# Editing a minibinder against TsaE

The target was the bacterial tRNA threonylcarbamoyladenosine biosynthesis protein TsaE.

Target sequence: MIVQGKQFALLLKDLEKTRAFGRHLGEMAMPGDVICLEGDLGAGKTTLTQAIALGLEVPDAQYVTSPSFAIFHEYPGRIPLYHMDFYRLHDASEIADLGLDEYFSLSGLTVIEWPIRAAGLLPSDRLLIEIVNPGDDSRVIHCTCTERWEDRMANLLRIHHGFILAEG

Starting binder: QNFNERVYIDGDDDEDDLEENLKEAKPILRYLEREIERLRKKLEDDDDDDEETARQLRIVLKALPAIQALVKELERRLQ

Here is the predicted structure of the unmutated complex.
């Protein structure tokens, strides 16, 4: 529902910065992590997911695609990648009926596109990434970190080379 | 102020980086302002996509103060 936690924004100046950000997320991912991606069609959710998959050492990560109609794809890597897309679902009951919420606590990284459909089922320990595409190769990323994500994202920010916008 | 956002300027101490970063951020600020206006107008037209339009507007509205803060900080550091 309402996300309460540490918030920051990044201006990722180009595609390489976006890919580096995603790769660092994948490299730091731990079993049971959940990342939620919000953004318009074409915002770069799948590009970011491919970069995350590369950081997880998923073979052929460039071929990771949104599982729109299939709802869910699993990929092998350093830990499994559970890639979900809830665009076509009506509400959280469909997600629970399919047992997809059970993956949130398993020993992989869950990446969810269109998480609004899962309101109420998302674990409290998650990373929310909201992406704006201003019409070029740059991206404005707004991140909301809850619980254990706060310290890990602080560490990531220390090594990331993109713009990171002012604390509030 | 309830946001715990941070400002990091890649390359940090080089004034050429600051000027370039400002030149990149200002068009993004203008884009966000225009997009908010566009989305608000779209909501007024009783479009069946009101839920999706509202979601897009919420995302852009979160980004706006962040980019405003970035531009303000870059201008401050450049004098």
């Amino acid at each position: 529902m309402i996300v309460q936690g540490k918030q920051f924004a990044l201006l990722l100046k180009d595609l390489e910065k976006t890919r580096a950000f995603g790769r660092h997320l994948g490299e730091m991912a731990m079993p049971g992590d959940v990342i939620c991606l919000e953004g318009d069609l074409g915002a770069g959710k799948t590009t970011l997911t491919q970069a995350i998959a590369l950081g997880l050492e998923v073979p052929d990560a460039q071929y990771v695609t949104s599982p729109s109609f299939a709802i869910f794809h699993e990929y092998p890597g350093r830990i499994p990648l559970y890639h979900m897309d809830f665009y076509r679902l009506h509400d959280a009951s469909e997600i629970a009926d399919l047992g997809l919420d059970e993956y949130f606590s398993l020993s992989g990284l869950t990446v969810i596109e269109w998480p609004i459909r899962a309101a109420g089922l998302l674990p409290s320990d998650r990373l929310l990434i909201e992406i704006v595409n201003p019409g070029d190769d740059s991206r404005v990323i707004h991140c909301t970190c809850t619980e254990r994500w706060e310290d890990r994202m602080a560490n990531l920010l220390r090594i990331h080379h993109g713009f990171i916008l002012a604390e509030g | 102020q309830n946001f715990n956002e941070r400002v990091y300027i890649d390359g940090d101490d080089d004034e050429d980086d600051l000027e370039e970063n400002l030149k990149e951020a200002k068009p993004i600020l203008r884009y966000l302002e225009r997009e908010i206006e566009r989305l608000r107008k779209k909501l007024e037209d009783d479009d069946d996509d009101d839920e999706e339009t509202a979601r897009q507007l919420r995302i852009v509205l979160k980004a706006l103060p962040a980019i405003q803060a970035l531009v303000k900080e870059l201008e401050r550091r450049l004098q």

All structures and binding changes described here were computed, and none was measured in an experiment.

## 1. E5D/L32M

With E5D/L32M, computed binding went far down from that of the starting design. The binder's loop residue E5 had hydrogen-bonded to target H142 and rested against target Q7, F8 and E167, while L32 in helix 1 only grazed target V132. The shorter aspartate may have lacked reach, but no reliable complex was predicted to check this. The starting binder remained the working design.

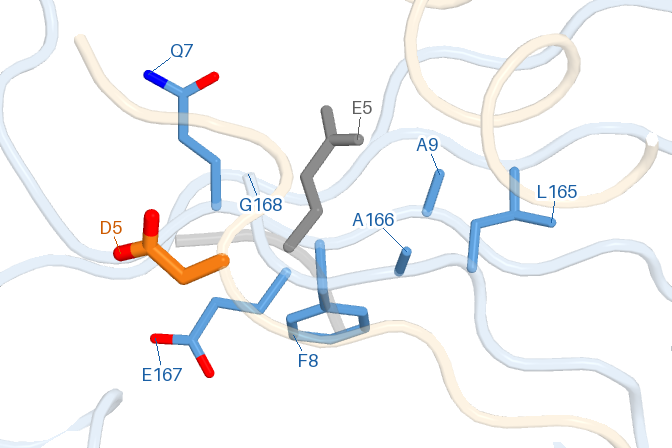
E5D overlaid on the earlier pose near target Q7, F8 and E167, with the old side chain gray, the new one orange and target residues blue. These views use one predicted model apiece and draw its polar contacts as dashes; the text counts only contacts that most of the models share.

## 2. E52D/K62E/L70R

The helix 2 edits E52D/K62E/L70R sent computed binding sharply down and left the binder's placement uncertain. Previously, binder E52 had touched target W114, K62 had formed a salt bridge with target E130, and L70 had nestled among target L11, F163 and L165. Reversing the charge at 62 and putting a charge into a hydrophobic patch were both plausible costs.

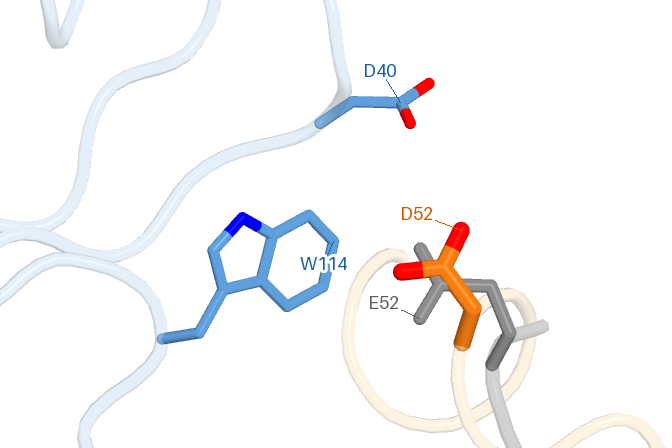
E52D overlaid on the earlier pose beside target D40 and W114.

## 3. R6H/Y31W

Computed binding held about level with R6H/Y31W, so the edits were not kept. In the binder's strand, R6 had made backbone hydrogen bonds with target L165 and A166, whereas histidine only brushed A166. In helix 1, W31 spread across target V132, N133 and P134, and its hydrogen bond went to the backbone of P134 where tyrosine's had gone to N133. A gain may have offset a loss.

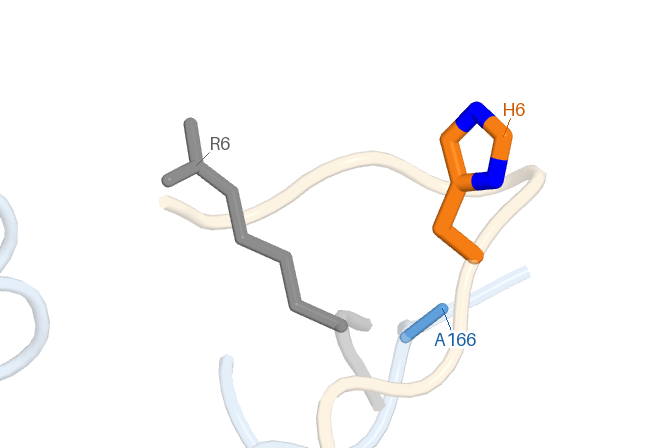
R6H near target A166, with the old binder overlaid on the new pose.

## 4. F3H/V7M

After F3H/V7M, computed binding went steeply down, and the model settled on no dependable arrangement. Binder F3 had leaned from its loop onto target Q7, and V7 had paired its backbone with target I164 and L165. Valine favors strands, so methionine may have unsettled that pairing, although either edit could have been responsible.

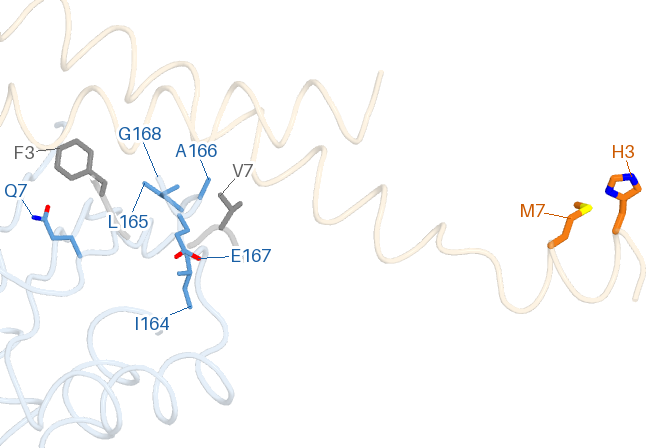
V7M and F3H overlaid on the earlier pose near target Q7 and I164 through G168.

## 5. Q1H/I67F

Q1H/I67F brought computed binding down. Binder position 1 made no lasting contact in either form. In helix 2, F67 kept isoleucine's contact with target V140 and also reached target L11, but binder I59 and K62 lost their packing against target E38 and E130, respectively. The larger ring may have nudged the helix out of place.

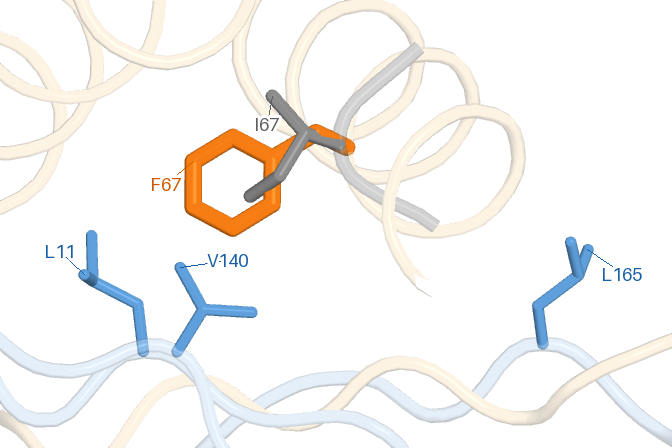
I67F among target L11, V140 and L165.

## 6. F3Y/I59M

For F3Y/I59M, computed binding went down. Binder residue 3 moved from target Q7 to G168. In helix 2, I59 had touched target E38, and methionine added target G39, E130, I131 and V132, while binder E52 left target W114. Wider contact at one position did not make a better design.

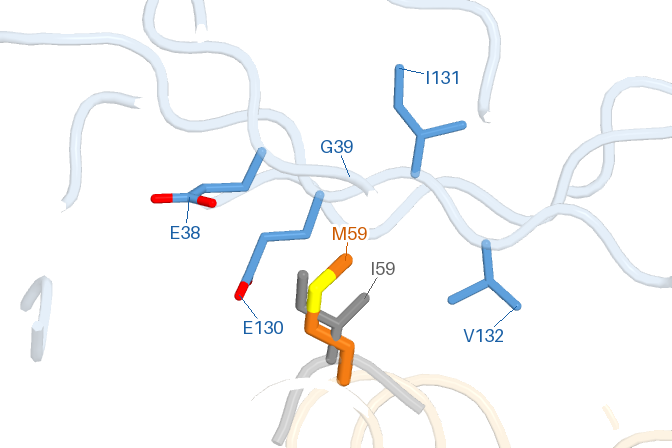
I59M beside target E38, G39 and E130 through V132.

## 7. D14T/I59R

D14T/I59R drove computed binding far down, with no trustworthy placement of the binder. Its loop residue D14 had made no stable contact, so suspicion fell on position 59. Although target E38 and E130 were acidic, the site may have suited compact hydrophobic packing better than a long, charged side chain.

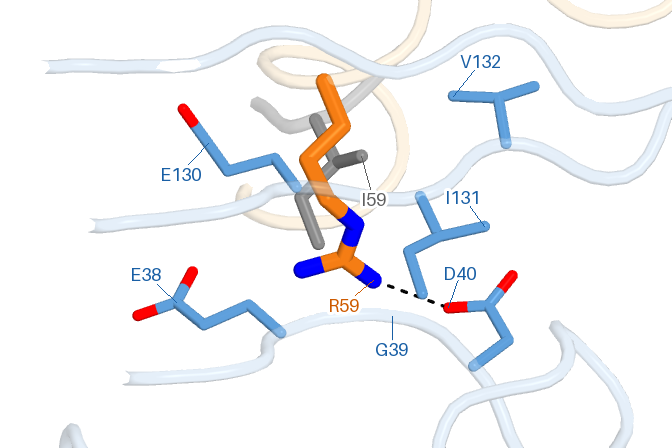
I59R near target E38, D40, E130 and V132.

## 8. E5Y/D10P/Q56Y

Computed binding went up with E5Y/D10P/Q56Y, and this became the working design. In the binder's loops, Y5 lay against target A166, giving up glutamate's hydrogen bonds, and P10 met target H160 and H161 instead of G162. In helix 2, Y56 stayed against target D40 without glutamine's hydrogen bond.

Binder E52 also moved away from target W114 and the like-charged D40 to form a salt bridge with target R117. Removing two acidic side chains and easing this repulsion may have helped, but no single edit could be credited.

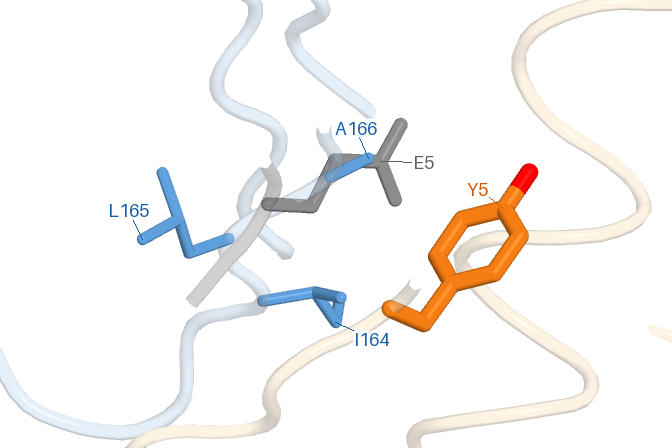
E5Y near target I164, L165 and A166, with the old binder overlaid on the new pose.

## 9. V7L/Y56F

V7L/Y56F took computed binding far down from the new working design and yielded no reliable complex. Binder V7 had only skimmed target F163 through L165, and Y56 had rested on target D40. These contacts did not readily explain so large a drop, though valine's strand preference or tyrosine's polar hydroxyl may have mattered.

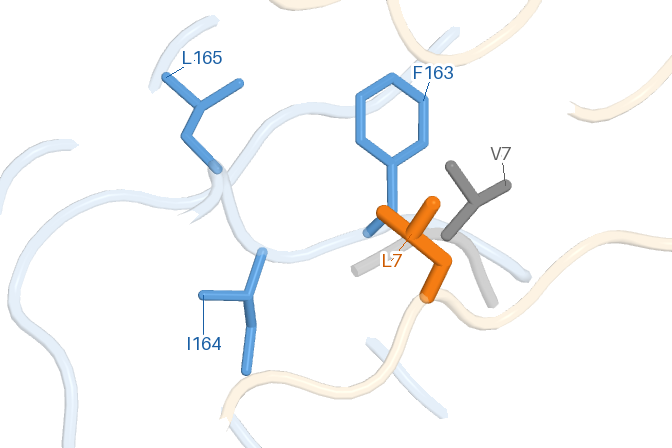
V7L beside target F163, I164 and L165.

## 10. R55S/V60A/L78Q

With R55S/V60A/L78Q, all in helix 2, computed binding went down heavily. Binder R55 had formed a salt bridge with target E38 and touched target I116, and serine did neither. Binder position 60 still grazed target V132, and 78 still had no steady partner. The lost arginine was the likeliest cause, although binder Y31 also lost its hydrogen bond to target N133. New contacts from binder I28 and Y56 did not compensate.

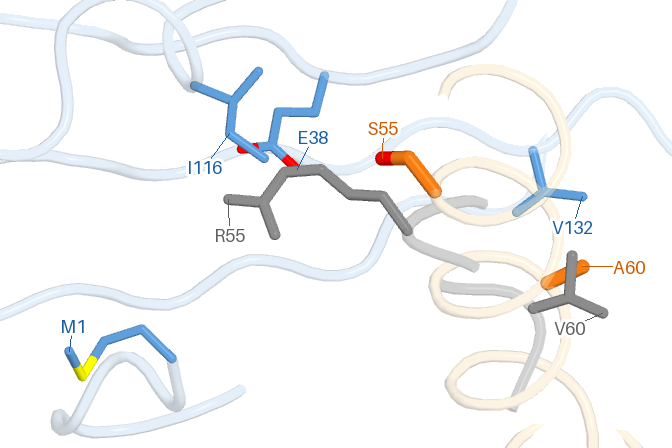
R55S and V60A with target E38, I116 and V132.

## 11. I28K/Y56H

I28K/Y56H pushed computed binding sharply down, leaving the bound arrangement unresolved. In helix 1, I28 had sat against target L11 and P134, a nonpolar surface probably ill suited to lysine. Replacing the tyrosine beside target D40 may have added to the cost.

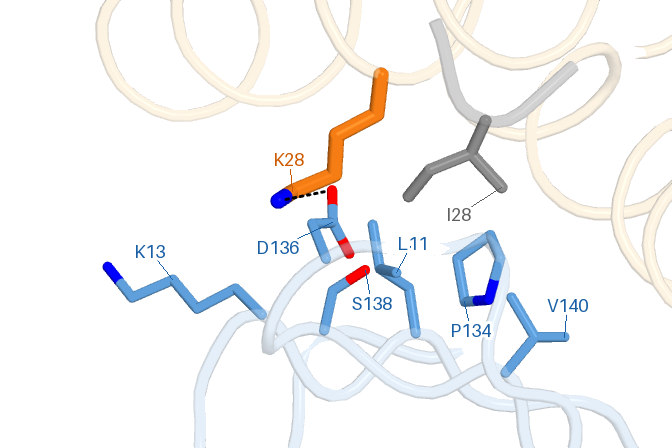
I28K near target L11, K13, P134 and V140.

## 12. F3Y/I59W

Computed binding went far down after F3Y/I59W. Binder F3 had touched target E167, and I59 target E38 and E130, but neither replacement held a steady contact. The binder shifted, losing its salt bridges to target E38 and R117 and its hydrogen bond to target N133. Tryptophan was probably too bulky for this site.

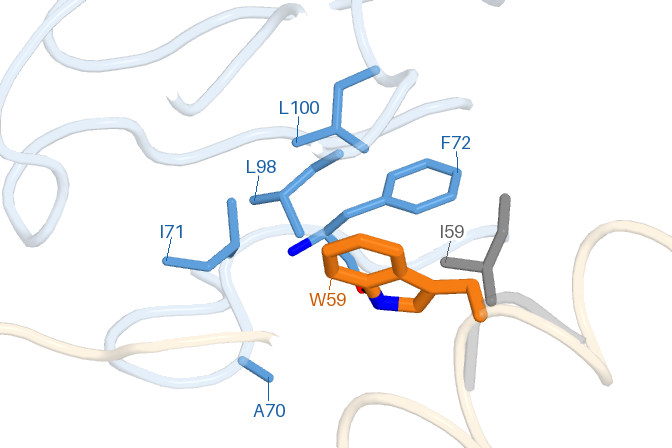
I59W with target A70, I71, F72, L98 and L100, with the old binder overlaid on the new pose.

## 13. P10A/E24W

P10A/E24W left computed binding essentially unchanged and was not carried forward. Binder residue 10 exchanged target H160 and H161 for contact with target K17 and a backbone hydrogen bond to target L11. In helix 1, W24 lay against target K13 and S138, where glutamate had hardly reached K13. The binder as a whole shifted, without a net benefit.

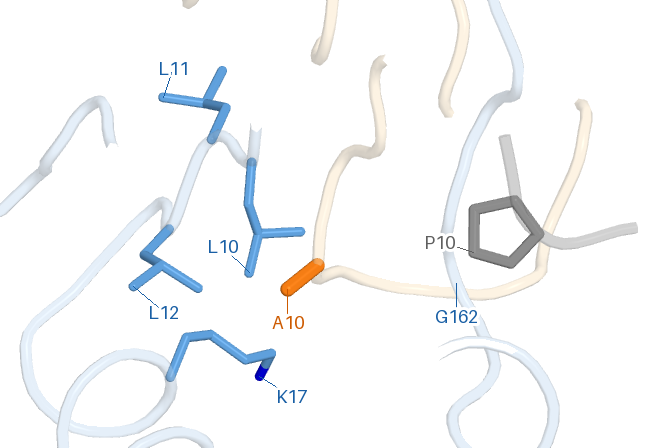
P10A near target L11 and K17, with the old binder overlaid on the new pose.

## 14. F3P/Y31F

With F3P/Y31F, computed binding went up, and both edits entered the working design. Binder P3 gave up phenylalanine's contact with target E167. Binder F31 kept its ring on target P134 but lost the hydrogen bond to the backbone of target N133. The contacts did not explain the gain, but suggested that both lost interactions were dispensable.

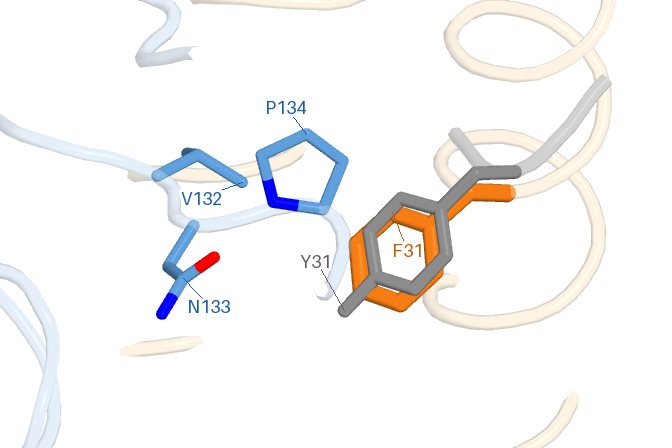
Y31F beside target V132, N133 and P134.

## 15. I9H/E52A/I59V

I9H/E52A/I59V sent computed binding steeply down, and the binder could not be placed with confidence. Its loop residue I9 had touched target F163, E52 had paired with target R117, and I59 had lain against target E38 and E130. Disturbing any of these could have contributed.

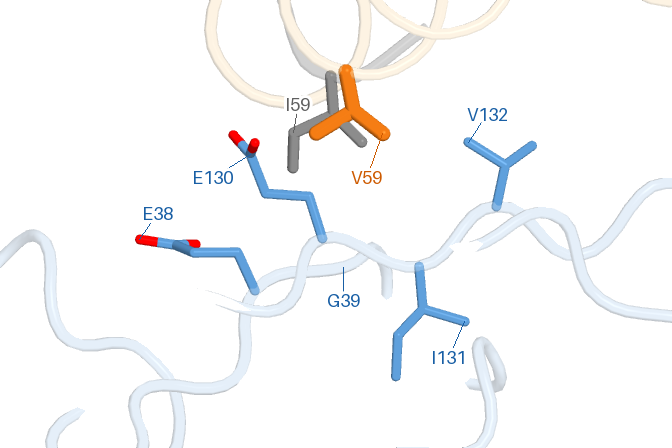
I59V overlaid on the earlier pose near target E38, E130 and V132.

## 16. E24I/D50P

Computed binding went up with E24I/D50P, and both edits were kept. Binder I24 settled against target K13, which glutamate had only brushed, perhaps using the lysine's hydrocarbon stem. Along the same helix, N21 gained contact with target I164, and F31 with target N133. Binder position 50 had no steady target contact before or after, but proline may have stabilized the beginning of helix 2.

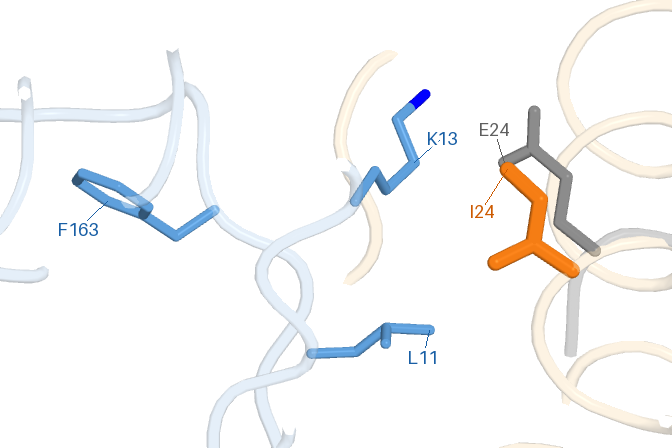
E24I beside target L11, K13 and F163.

## What the predictions favored

Design 16 was the best overall, with computed binding far above the start. It carried F3P/E5Y/D10P/E24I/Y31F/D50P/Q56Y.

Final binder: QNPNYRVYIPGDDDEDDLEENLKIAKPILRFLEREIERLRKKLEDDDDDPEETARYLRIVLKALPAIQALVKELERRLQ

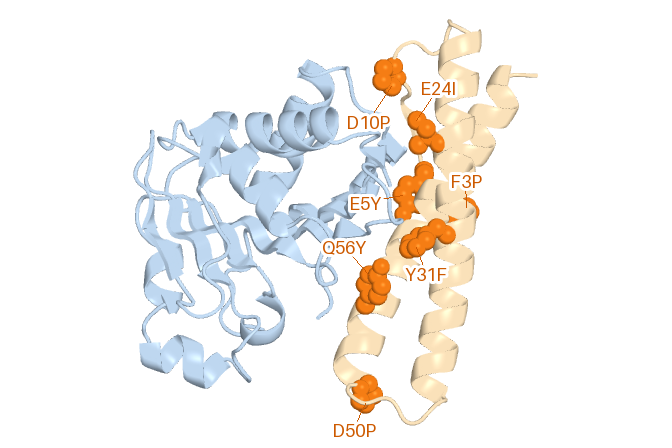
The final complex, with the target pale blue, the binder pale orange and side chains that differ from the start as orange spheres.

Because edits always came in groups, preferences at single positions remained inferences. The predictions favored a binder strand whose R6 and Y8 paired by backbone with target E167 and L165, with valine between them and uncharged Y5 and P10 packing on either side. On helix 1, they favored nonpolar side chains: I24 against target K13, I28 against target L11 and P134, and an aromatic ring at 31 over target P134.

On helix 2, they favored positive R55 and K62 opposite target E38 and E130, tyrosine at 56 beside target D40, and isoleucine at 59. Aliphatic I67 and L70 covered target V140, L11 and I164. Binder E52 ended up back near target D40 and W114, so its salt bridge to target R117 appeared optional.

The changes to avoid, by these predictions, were charges at binder positions 28, 59 and 70, loss of the positive charge at 55 or 62, extra bulk at 7 or 67, and either enlarging or shrinking I59.